Editing a minibinder against a bS18 acetyltransferase

A tryptophan sits in a loop of the target site, two places along from a tyrosine, with acidic helices and partly hydrophobic strands nearby. The target is the [ribosomal protein bS18]-alanine N-acetyltransferase of Guyparkeria, and the binder is a 71-residue miniprotein with three helices and a short tail. All structures and binding outcomes here are computer predictions, not measurements.

Target sequence: MPAWDWAALAGEDLPEIVTIEEAAHPYPWSEAIFEDCLRAGYRLDGAFSRGQLIGYSVVMTVLDEWHLLNLCVDPAVQRRGAGRFLLERLLESAGAGDAGCVILEVRAGNAAAIALYESAGFTDIGHRKAYYPAPDGREDARVMRCLL

Starting binder: DERQERALAELESAAEEWRDARYRRDYDREEVDELFSRFLELTEQIRAEFPDDEEMLLVVARAVSRYLSPQ

Computed backbone of the complex, before any changes:
Amino acid sequence: MPAWDWAALAGEDLPEIVTIEEAAHPYPWSEAIFEDCLRAGYRLDGAFSRGQLIGYSVVMTVLDEWHLLNLCVDPAVQRRGAGRFLLERLLESAGAGDAGCVILEVRAGNAAAIALYESAGFTDIGHRKAYYPAPDGREDARVMRCLL
Amino acid sequence: DERQERALAELESAAEEWRDARYRRDYDREEVDELFSRFLELTEQIRAEFPDDEEMLLVVARAVSRYLSPQ
């Protein structure tokens, strides 16, 4: 279906990453946060359409656990399967790296993301009460895991 | 171990400080970035101080995931 490319991201990709992050999230990570993630050795991978970045993921690995910290798709290309593409590439990479699981945390009200994760084999393993610190906008976080 | 408990408490405190600063109505981006950098530095210090304690390393990783998760 889509002829997207998948590749590791580096510092030269940060302007495009930040552009997508700012368009997709109400509380976006700054460029400095992404730089810190790269310096910390986290995995940043992107989906490209004809050389243009359309989405990315950020993963921290520790022992046999891969932690999906951020998964973001350019709003202009959402609903074309880019999030699924990134997630499948991530899961394939984790399996090839002998990871035992991939773990993530997601707002309980983020129905679209939860549906995506469930369709890829993630299941609930916990909840965090009142995780989001907005003014009385407190929302539980769901902790989900995909066994590999 | 009292050292491990103190280290985790310090990490949690740094993480909460970053999270609180990030969601303030008139937040300061430079402040948020500095607090995040310090949070990550603490995770590296814990990894260096307790390199063979796998349970400790996983607890730290799960704290990172908990506080960094988008929305």

Each candidate is made from, and compared with, the parent sequence, meaning the best design so far. Edits are always to the binder.

Candidate 1. Problem: Leu58, in the binder's third helix, rests against the target's Leu63 and Glu65. What does Leu58→Val do? Solution: Predicted affinity is lower, and the edit is dropped. Valine only grazes target Val62, Leu63 and Glu65. It is still hydrophobic but one carbon shorter, so it probably lacks the reach to pack here.

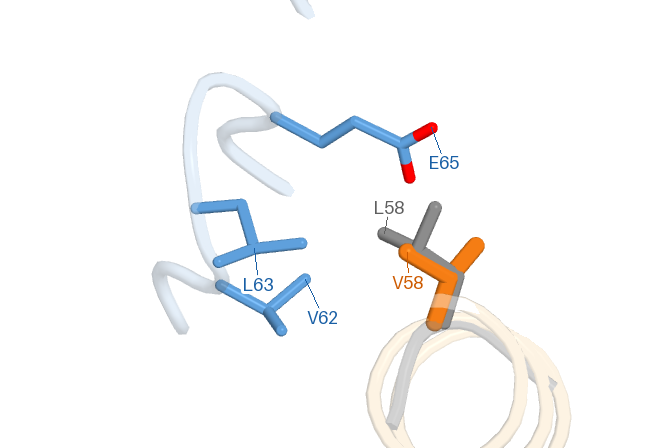
Leu58→Val beside target Val62, Leu63 and Glu65, with the old side chain in gray, the new one in orange and the target's residues in blue. Throughout, dashed lines are the polar contacts of just the one model drawn; the discussion ignores those that don't recur across predictions.

Candidate 2. Problem: Late in the third helix, Arg66 lies against target Glu105, Tyr131 and the like-charged Arg128, with a backbone hydrogen bond to Tyr131. Binder Leu68 touches target Trp29. How does Arg66→Ser + Leu68→Phe fare? Solution: Predicted binding is much weaker, so the parent sequence stays. Serine adds a hydrogen bond to Tyr131 but loses Glu105. Phenylalanine meets Trp29 and target Leu69, while binder Pro70 leaves target His25. Lost reach or a bulky ring shifting the tail could each be responsible.

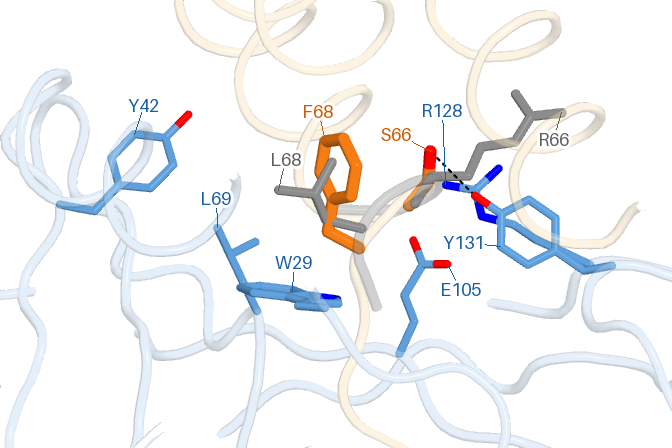
Arg66→Ser + Leu68→Phe with target Trp29, Tyr42, Leu69, Glu105, Arg128 and Tyr131.

Candidate 3. Problem: Arg29, in the second helix, contacts target Ser30, and Ala61, in the third, sits against target Met60 and Val62. What follows from Arg29→Thr + Ala61→Leu? Solution: The pair is computed to be strongly unfavorable and is discarded. Threonine hardly reaches Ser30. Leucine adds target Glu65 and His67, but binder residues 66, 68 and 69 lose their contacts with Arg128, Trp29 and Glu105, respectively. Leucine may be wedging the helix away, though neither edit is tested alone.

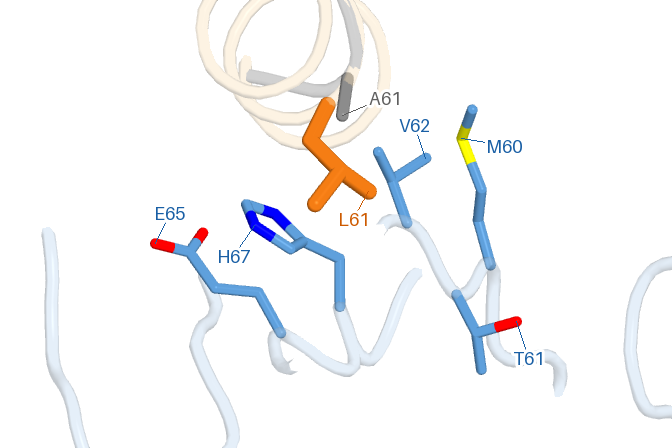
Ala61→Leu against target Met60, Thr61, Val62, Glu65 and His67.

Candidate 4. Problem: Binder Leu58 packs against target Leu63 and Glu65. What is the effect of Leu58→Gly? Solution: This is a poorer predicted binder, so leucine stays. Glycine makes no lasting contact with the target. As with valine, lost packing is the likely cause, and glycine may also loosen the helix.

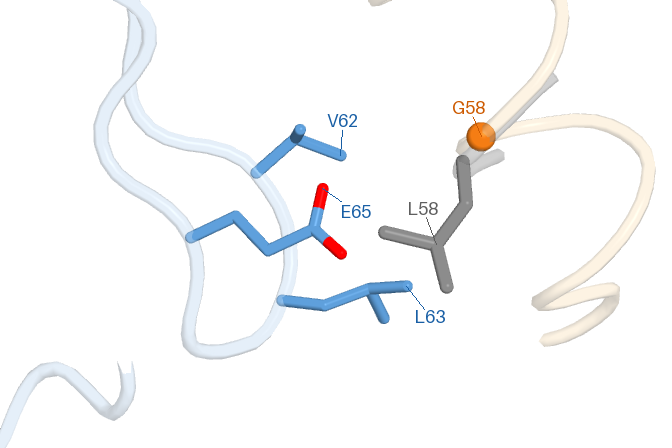
Leu58→Gly near target Val62, Leu63 and Glu65.

Candidate 5. Problem: Glu54, early in the third helix, leans on target Leu63. Does Glu54→His change anything? Solution: Predicted affinity is about the same, and the edit is not kept. Histidine touches the same leucine, which suggests that this contact does not depend on a negative charge.

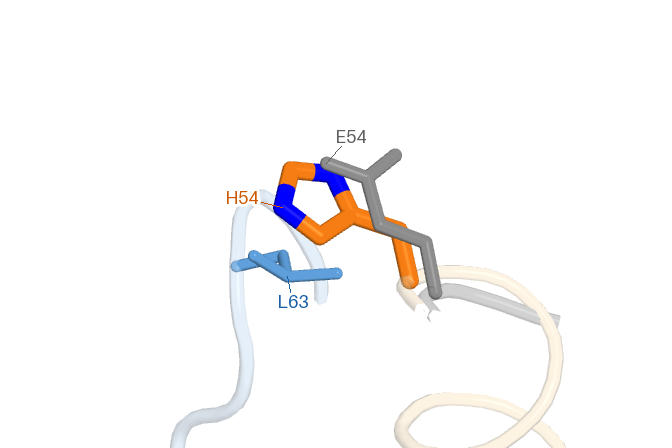
Glu54→His beside target Leu63.

Candidate 6. Problem: Binder Arg66 contacts target Glu105, Arg128 and Tyr131, and Pro70, in the tail, rests on target His25 and Asn70. What comes of Arg66→Val + Pro70→Ala? Solution: Together they are expected to hurt, and both are dropped. Alanine makes backbone hydrogen bonds with target His25 and Leu69 and touches Trp29. Valine keeps Arg128 and Tyr131, but both it and binder Ser69 are now out of contact with Glu105. That loss may outweigh the tail's gains.

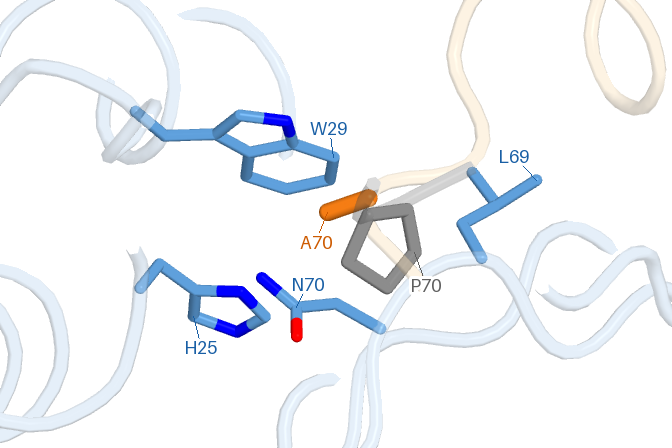
Pro70→Ala among target His25, Trp29, Leu69 and Asn70.

Candidate 7. Problem: Binder Arg66 lies against target Glu105 and Tyr131, close to the positive charge of target Arg128. How does Arg66→Gln compare? Solution: Predicted binding is weaker, and arginine remains. Glutamine removes the like-charge pairing and keeps Arg128 and Tyr131, but misses Glu105, as serine and valine do. In this parent sequence, spanning all three seems to matter more than relieving repulsion.

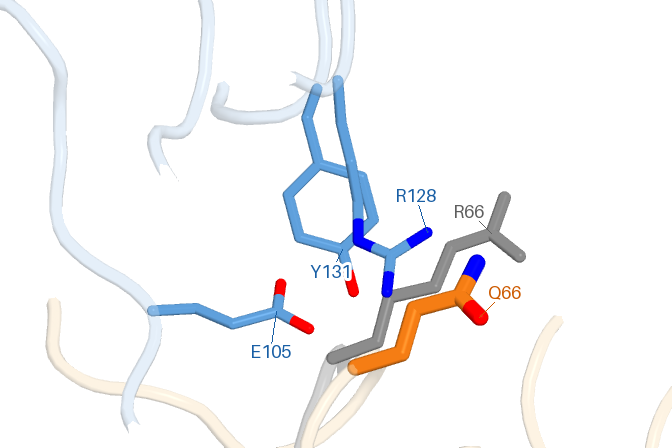
Arg66→Gln with target Glu105, Arg128 and Tyr131.

Candidate 8. Problem: Binder Leu68, at the end of the third helix, touches only target Trp29. What happens with Leu68→Met? Solution: Predicted affinity is higher, and this becomes the parent sequence. Methionine packs against target Trp29, Tyr42 and Leu69 and makes a backbone hydrogen bond to Trp29, while binder Trp18 gains target Ile33. A slim, flexible chain probably fills this hydrophobic patch better than a branched one.

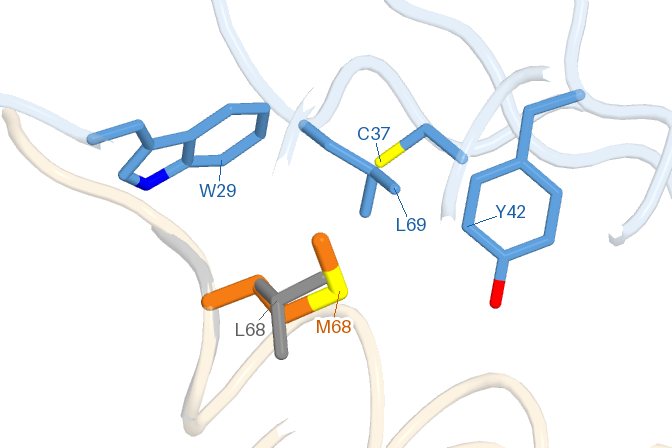
Leu68→Met among target Trp29, Cys37, Tyr42 and Leu69.

Candidate 9. Problem: Ser37, in the second helix, just brushes target Asp36, and Arg66 spans target Glu105, Arg128 and Tyr131. What does Ser37→Arg + Arg66→Tyr bring? Solution: The pair is computed to be roughly neutral and is not carried forward. Arg37 forms a salt bridge with Asp36, and tyrosine retains all three of Arg66's partners. Binder Ser69 gains hydrogen bonds to target Tyr132, while Trp18 loses Ile33. A large ring may stand in for arginine, although the new bridge could be masking a cost.

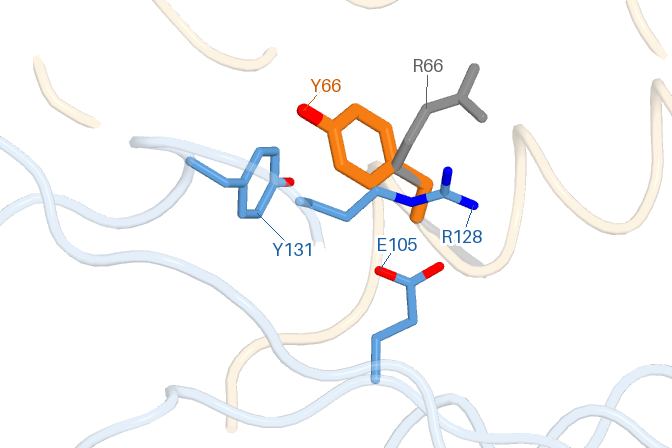
Arg66→Tyr with target Glu105, Arg128 and Tyr131.

Candidate 10. Problem: In the third helix, Arg62 forms a salt bridge with target Glu65 and touches His67, while Val64 packs against target Met60 and Leu69. How does Arg62→Gln + Val64→Ala turn out? Solution: The change is computed to be unfavorable, so the parent sequence stands. The bridge disappears, alanine scarcely reaches valine's partners, and binder Ala61 loses Met60. Either the missing charge pair or the thinner hydrophobic packing could explain it.

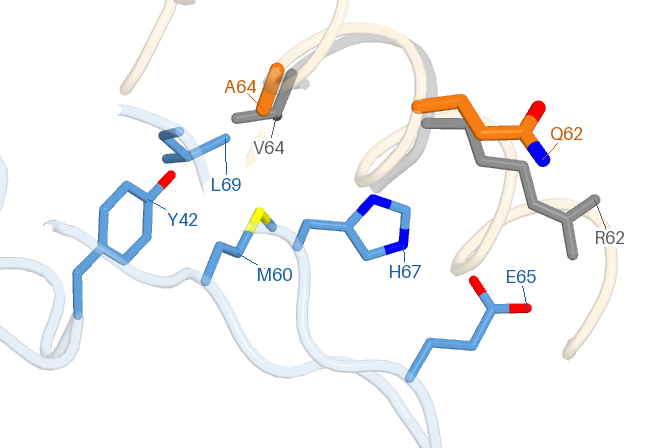
Arg62→Gln + Val64→Ala with target Tyr42, Met60, Glu65, His67 and Leu69.

Candidate 11. Problem: Arg19, in the first helix, hydrogen-bonds to target Tyr131 and sits near the like-charged Arg138. Binder Pro70 rests on target His25, Trp29 and Asn70. What is the result of Arg19→Phe + Pro70→Asn? Solution: This is a better predicted binder and becomes the parent sequence. Phenylalanine packs against Tyr131 and Pro133, with no charge to repel. The new asparagine hydrogen-bonds to target Glu21, His25 and the backbones of Tyr27 and Leu69, and binder Gln71 gains a bond to the backbone of target Leu68. These gains apparently outweigh a few losses, including Arg66's contact with Glu105 and Met68's bond to Trp29, but the credit cannot be divided between the edits.

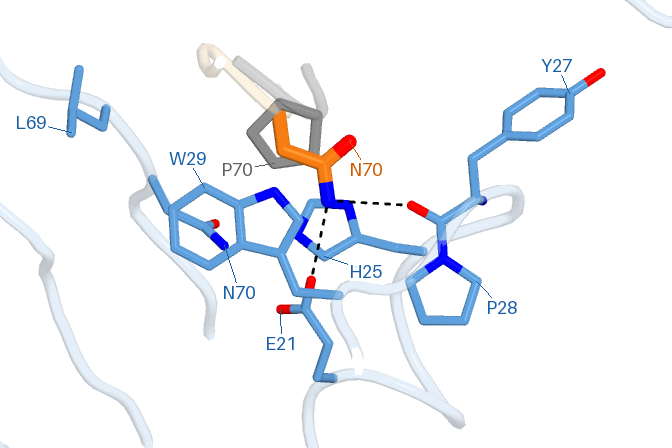
Pro70→Asn among target Glu21, His25, Tyr27, Pro28, Trp29, Leu69 and Asn70.

Candidate 12. Problem: Binder Leu58 still lies against target Leu63 and Glu65. What about Leu58→Arg? Solution: Predicted binding is essentially unchanged, and leucine is retained. Arginine keeps Leu63 and forms salt bridges with target Asp64 and Glu65. Unlike valine and glycine, it is long enough to pack, but the bridges may only repay the cost of displacing water from the charges.

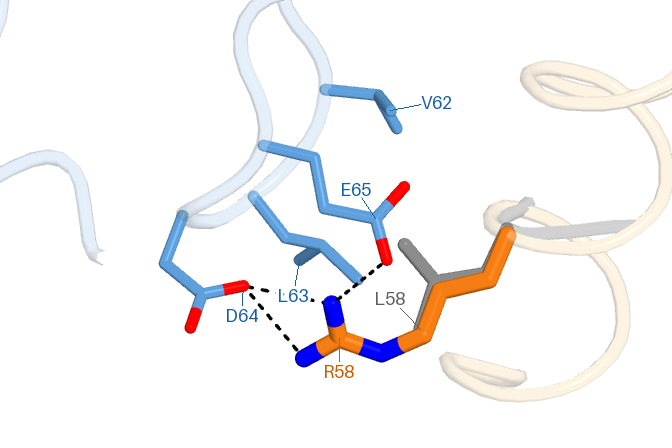
Leu58→Arg beside target Val62, Leu63, Asp64 and Glu65.

Candidate 13. Problem: Phe36, in the second helix, packs against target Ile33 and Asp36, and Tyr67, in the third, skims target Tyr131. Where does Phe36→Trp + Tyr67→Trp lead? Solution: Predicted affinity is lower, and neither edit is kept. Trp36 adds a hydrogen bond to Asp36, and Trp67 settles on Tyr131. However, binder Leu40, Val64 and Ser69 lose target Tyr42, Leu69 and Glu105, respectively. One or both larger rings may be pushing neighbors out of place.

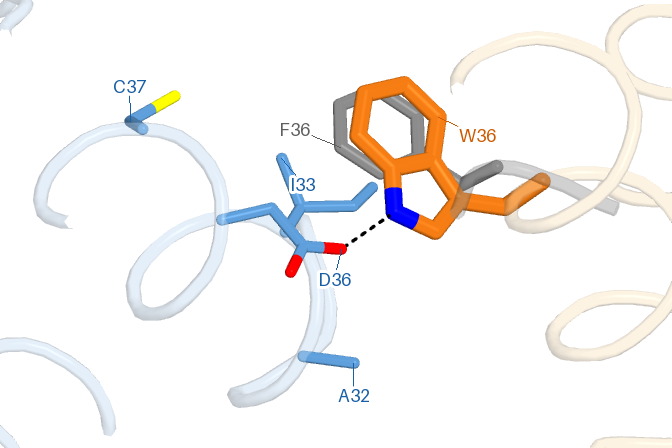
Phe36→Trp against target Ala32, Ile33, Asp36 and Cys37.

Candidate 14. Problem: Arg22, in the first helix, hydrogen-bonds to the backbone of target Tyr27, and Leu58 touches target Leu63 and Glu65. How does Arg22→His + Leu58→Arg do? Solution: Predicted affinity holds about level, and the parent sequence stays. Histidine preserves the hydrogen bond and packs against Tyr27 and Trp29, while Arg58 again bridges to Asp64 and Glu65. Since Leu58→Arg alone is neutral, histidine appears to be an adequate replacement.

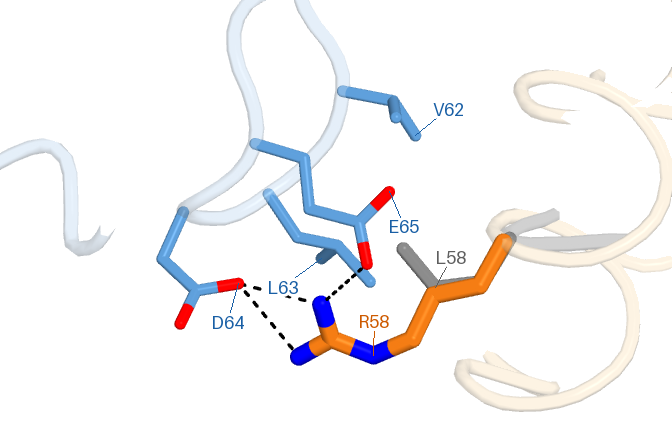
Leu58→Arg near target Val62, Leu63, Asp64 and Glu65.

Candidate 15. Problem: Ser65, in the third helix, hydrogen-bonds to target His67. The binder's last residue, Gln71, bonds to target Tyr117 and the backbones of Leu68, Glu105 and Arg107. What does Ser65→Arg + Gln71→Leu do? Solution: The pair is expected neither to help nor to hurt, and is set aside. Arginine keeps His67, reaches target Leu69, Ile103 and Leu104, and forms a salt bridge with Glu105, though close to Arg128. Leucine gives up glutamine's side-chain bonds for packing along target residues 68–71 and 104–106. Gains and costs may cancel.

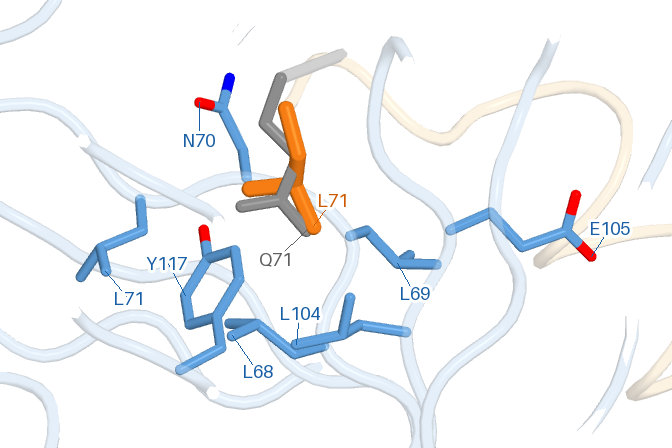
Gln71→Leu among target Leu68, Leu69, Asn70, Leu71, Leu104, Glu105 and Tyr117.

Candidate 16. Problem: Binder Leu58 contacts target Leu63 and Glu65, and Ser65 bonds to target His67. What is the outcome of Leu58→Arg + Ser65→Arg? Solution: Predicted binding is much as before, so nothing is carried forward. Arg58 bridges to Asp64 and Glu65, and Arg65 to Glu105, but binder Arg62 loses its own bridge to Glu65. The arginines may be competing for acidic partners, with Arg65 also paying for its closeness to target Arg128.

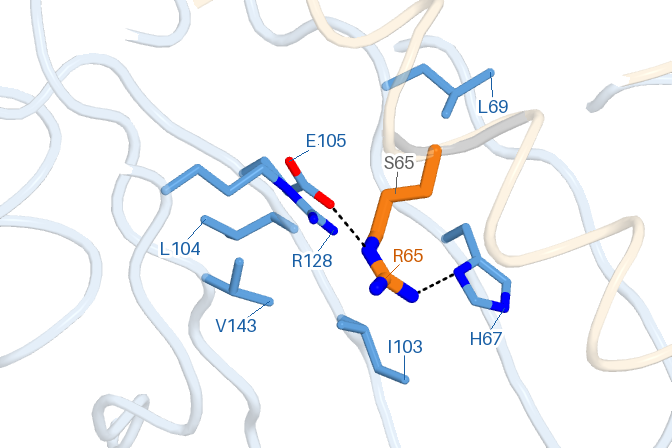
Ser65→Arg with target His67, Leu69, Ile103, Leu104, Glu105, Arg128 and Val143.

Candidate 17. Problem: Trp18, in the first helix, rests on target Ile33, and Leu58 on target Leu63 and Glu65. How does Trp18→Tyr + Leu58→Arg compare? Solution: It is about as good a predicted binder as the parent sequence, which stays. Tyrosine only grazes Trp29 and Ile33, and Arg58 makes its usual bridges. Binder Met68 loses Trp29 and Tyr42, and Glu44 loses its bridge to target Arg39, while Arg22, Phe36 and Arg47 gain contacts. The contacts do not clearly explain why those losses cost so little.

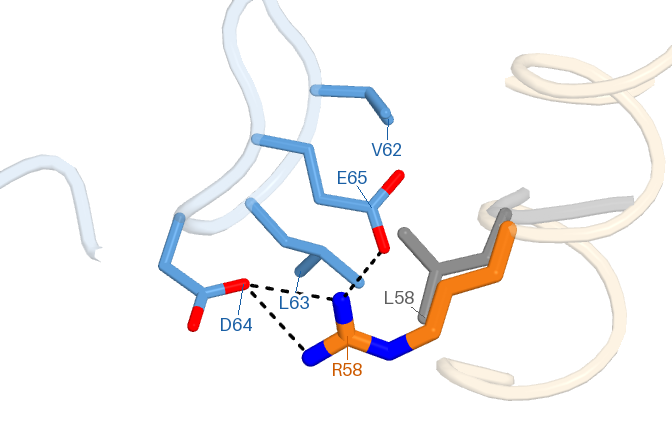
Leu58→Arg with target Val62, Leu63, Asp64 and Glu65.

Candidate 18. Problem: Binder Gln71 touches target Val106 and hydrogen-bonds to Tyr117 and nearby backbone. What does Gln71→Leu do alone? Solution: Predicted affinity barely moves, and glutamine remains. Leucine keeps the backbone bond with target Arg107 and packs among several target leucines, while binder Asn70 loses its backbone bond to His25. This pocket seems to accept hydrophobic packing and polar bonding about equally.

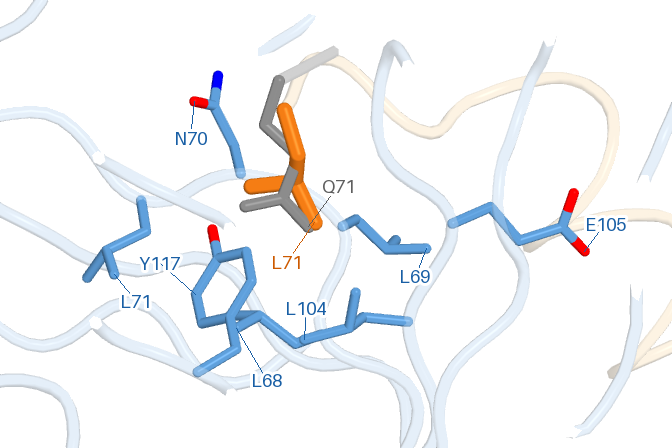
Gln71→Leu with target Leu68, Leu69, Asn70, Leu71, Leu104, Glu105 and Tyr117.

Candidate 19. Problem: Binder Arg29 now only skims target Glu22 and Ser30, and Gln71 bonds to target Tyr117 and nearby backbone. What results from Arg29→Gln + Gln71→Leu? Solution: The edits are computed to make little difference and are not kept. Gln29 rests on Ser30, and the leucine packs as before. With Gln71→Leu neutral by itself, the charge at position 29 appears dispensable.

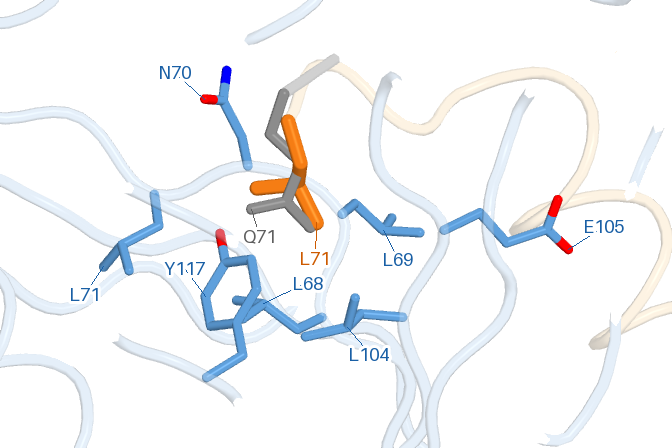
Gln71→Leu beside target Leu68, Leu69, Asn70, Leu71, Leu104, Glu105 and Tyr117.

The best design overall is candidate 11, carrying Arg19→Phe + Leu68→Met + Pro70→Asn. Its predicted binding is much stronger than that of the starting binder, and its interface is modelled with confidence.

Final binder: DERQERALAELESAAEEWFDARYRRDYDREEVDELFSRFLELTEQIRAEFPDDEEMLLVVARAVSRYMSNQ

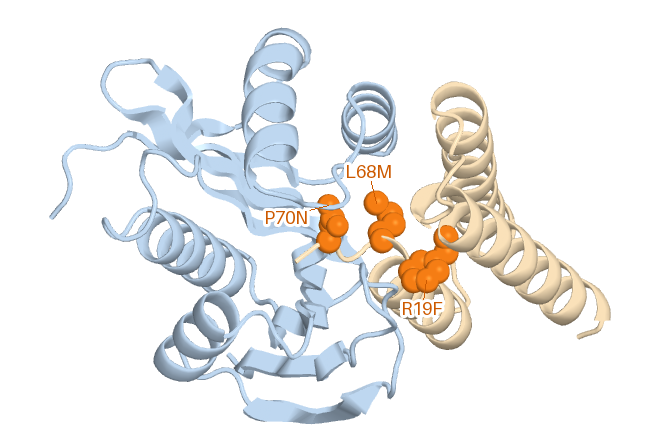
The final complex, with the target in pale blue, the binder in pale orange and the side chains that differ from the start as orange spheres.

The predictions favor a binder anchored by its third helix and tail. Position 68 is best served by flexible, hydrophobic methionine against target Trp29, Tyr42 and Leu69. Asparagine at 70, bonding to target Glu21 and the His25 loop, is favored together with phenylalanine at 19 on target Tyr131 and Pro133. Position 58 needs enough length to pack on target Leu63, from leucine or arginine, and position 66 appears to need a large side chain such as arginine or perhaps tyrosine. On the evidence of paired edits only, it is safest to keep Ala61 small, Arg62 charged and Val64 against target Met60 and Leu69.

The predictions tolerate the alternatives tried at binder positions 18, 22, 54, 65 and 71, and glutamine at 29. They disfavor shortening 58 or 66 and placing tryptophans at both 36 and 67. Added salt bridges bring no clear predicted gain, and new contacts are a poor guide when they come with the loss of others nearby.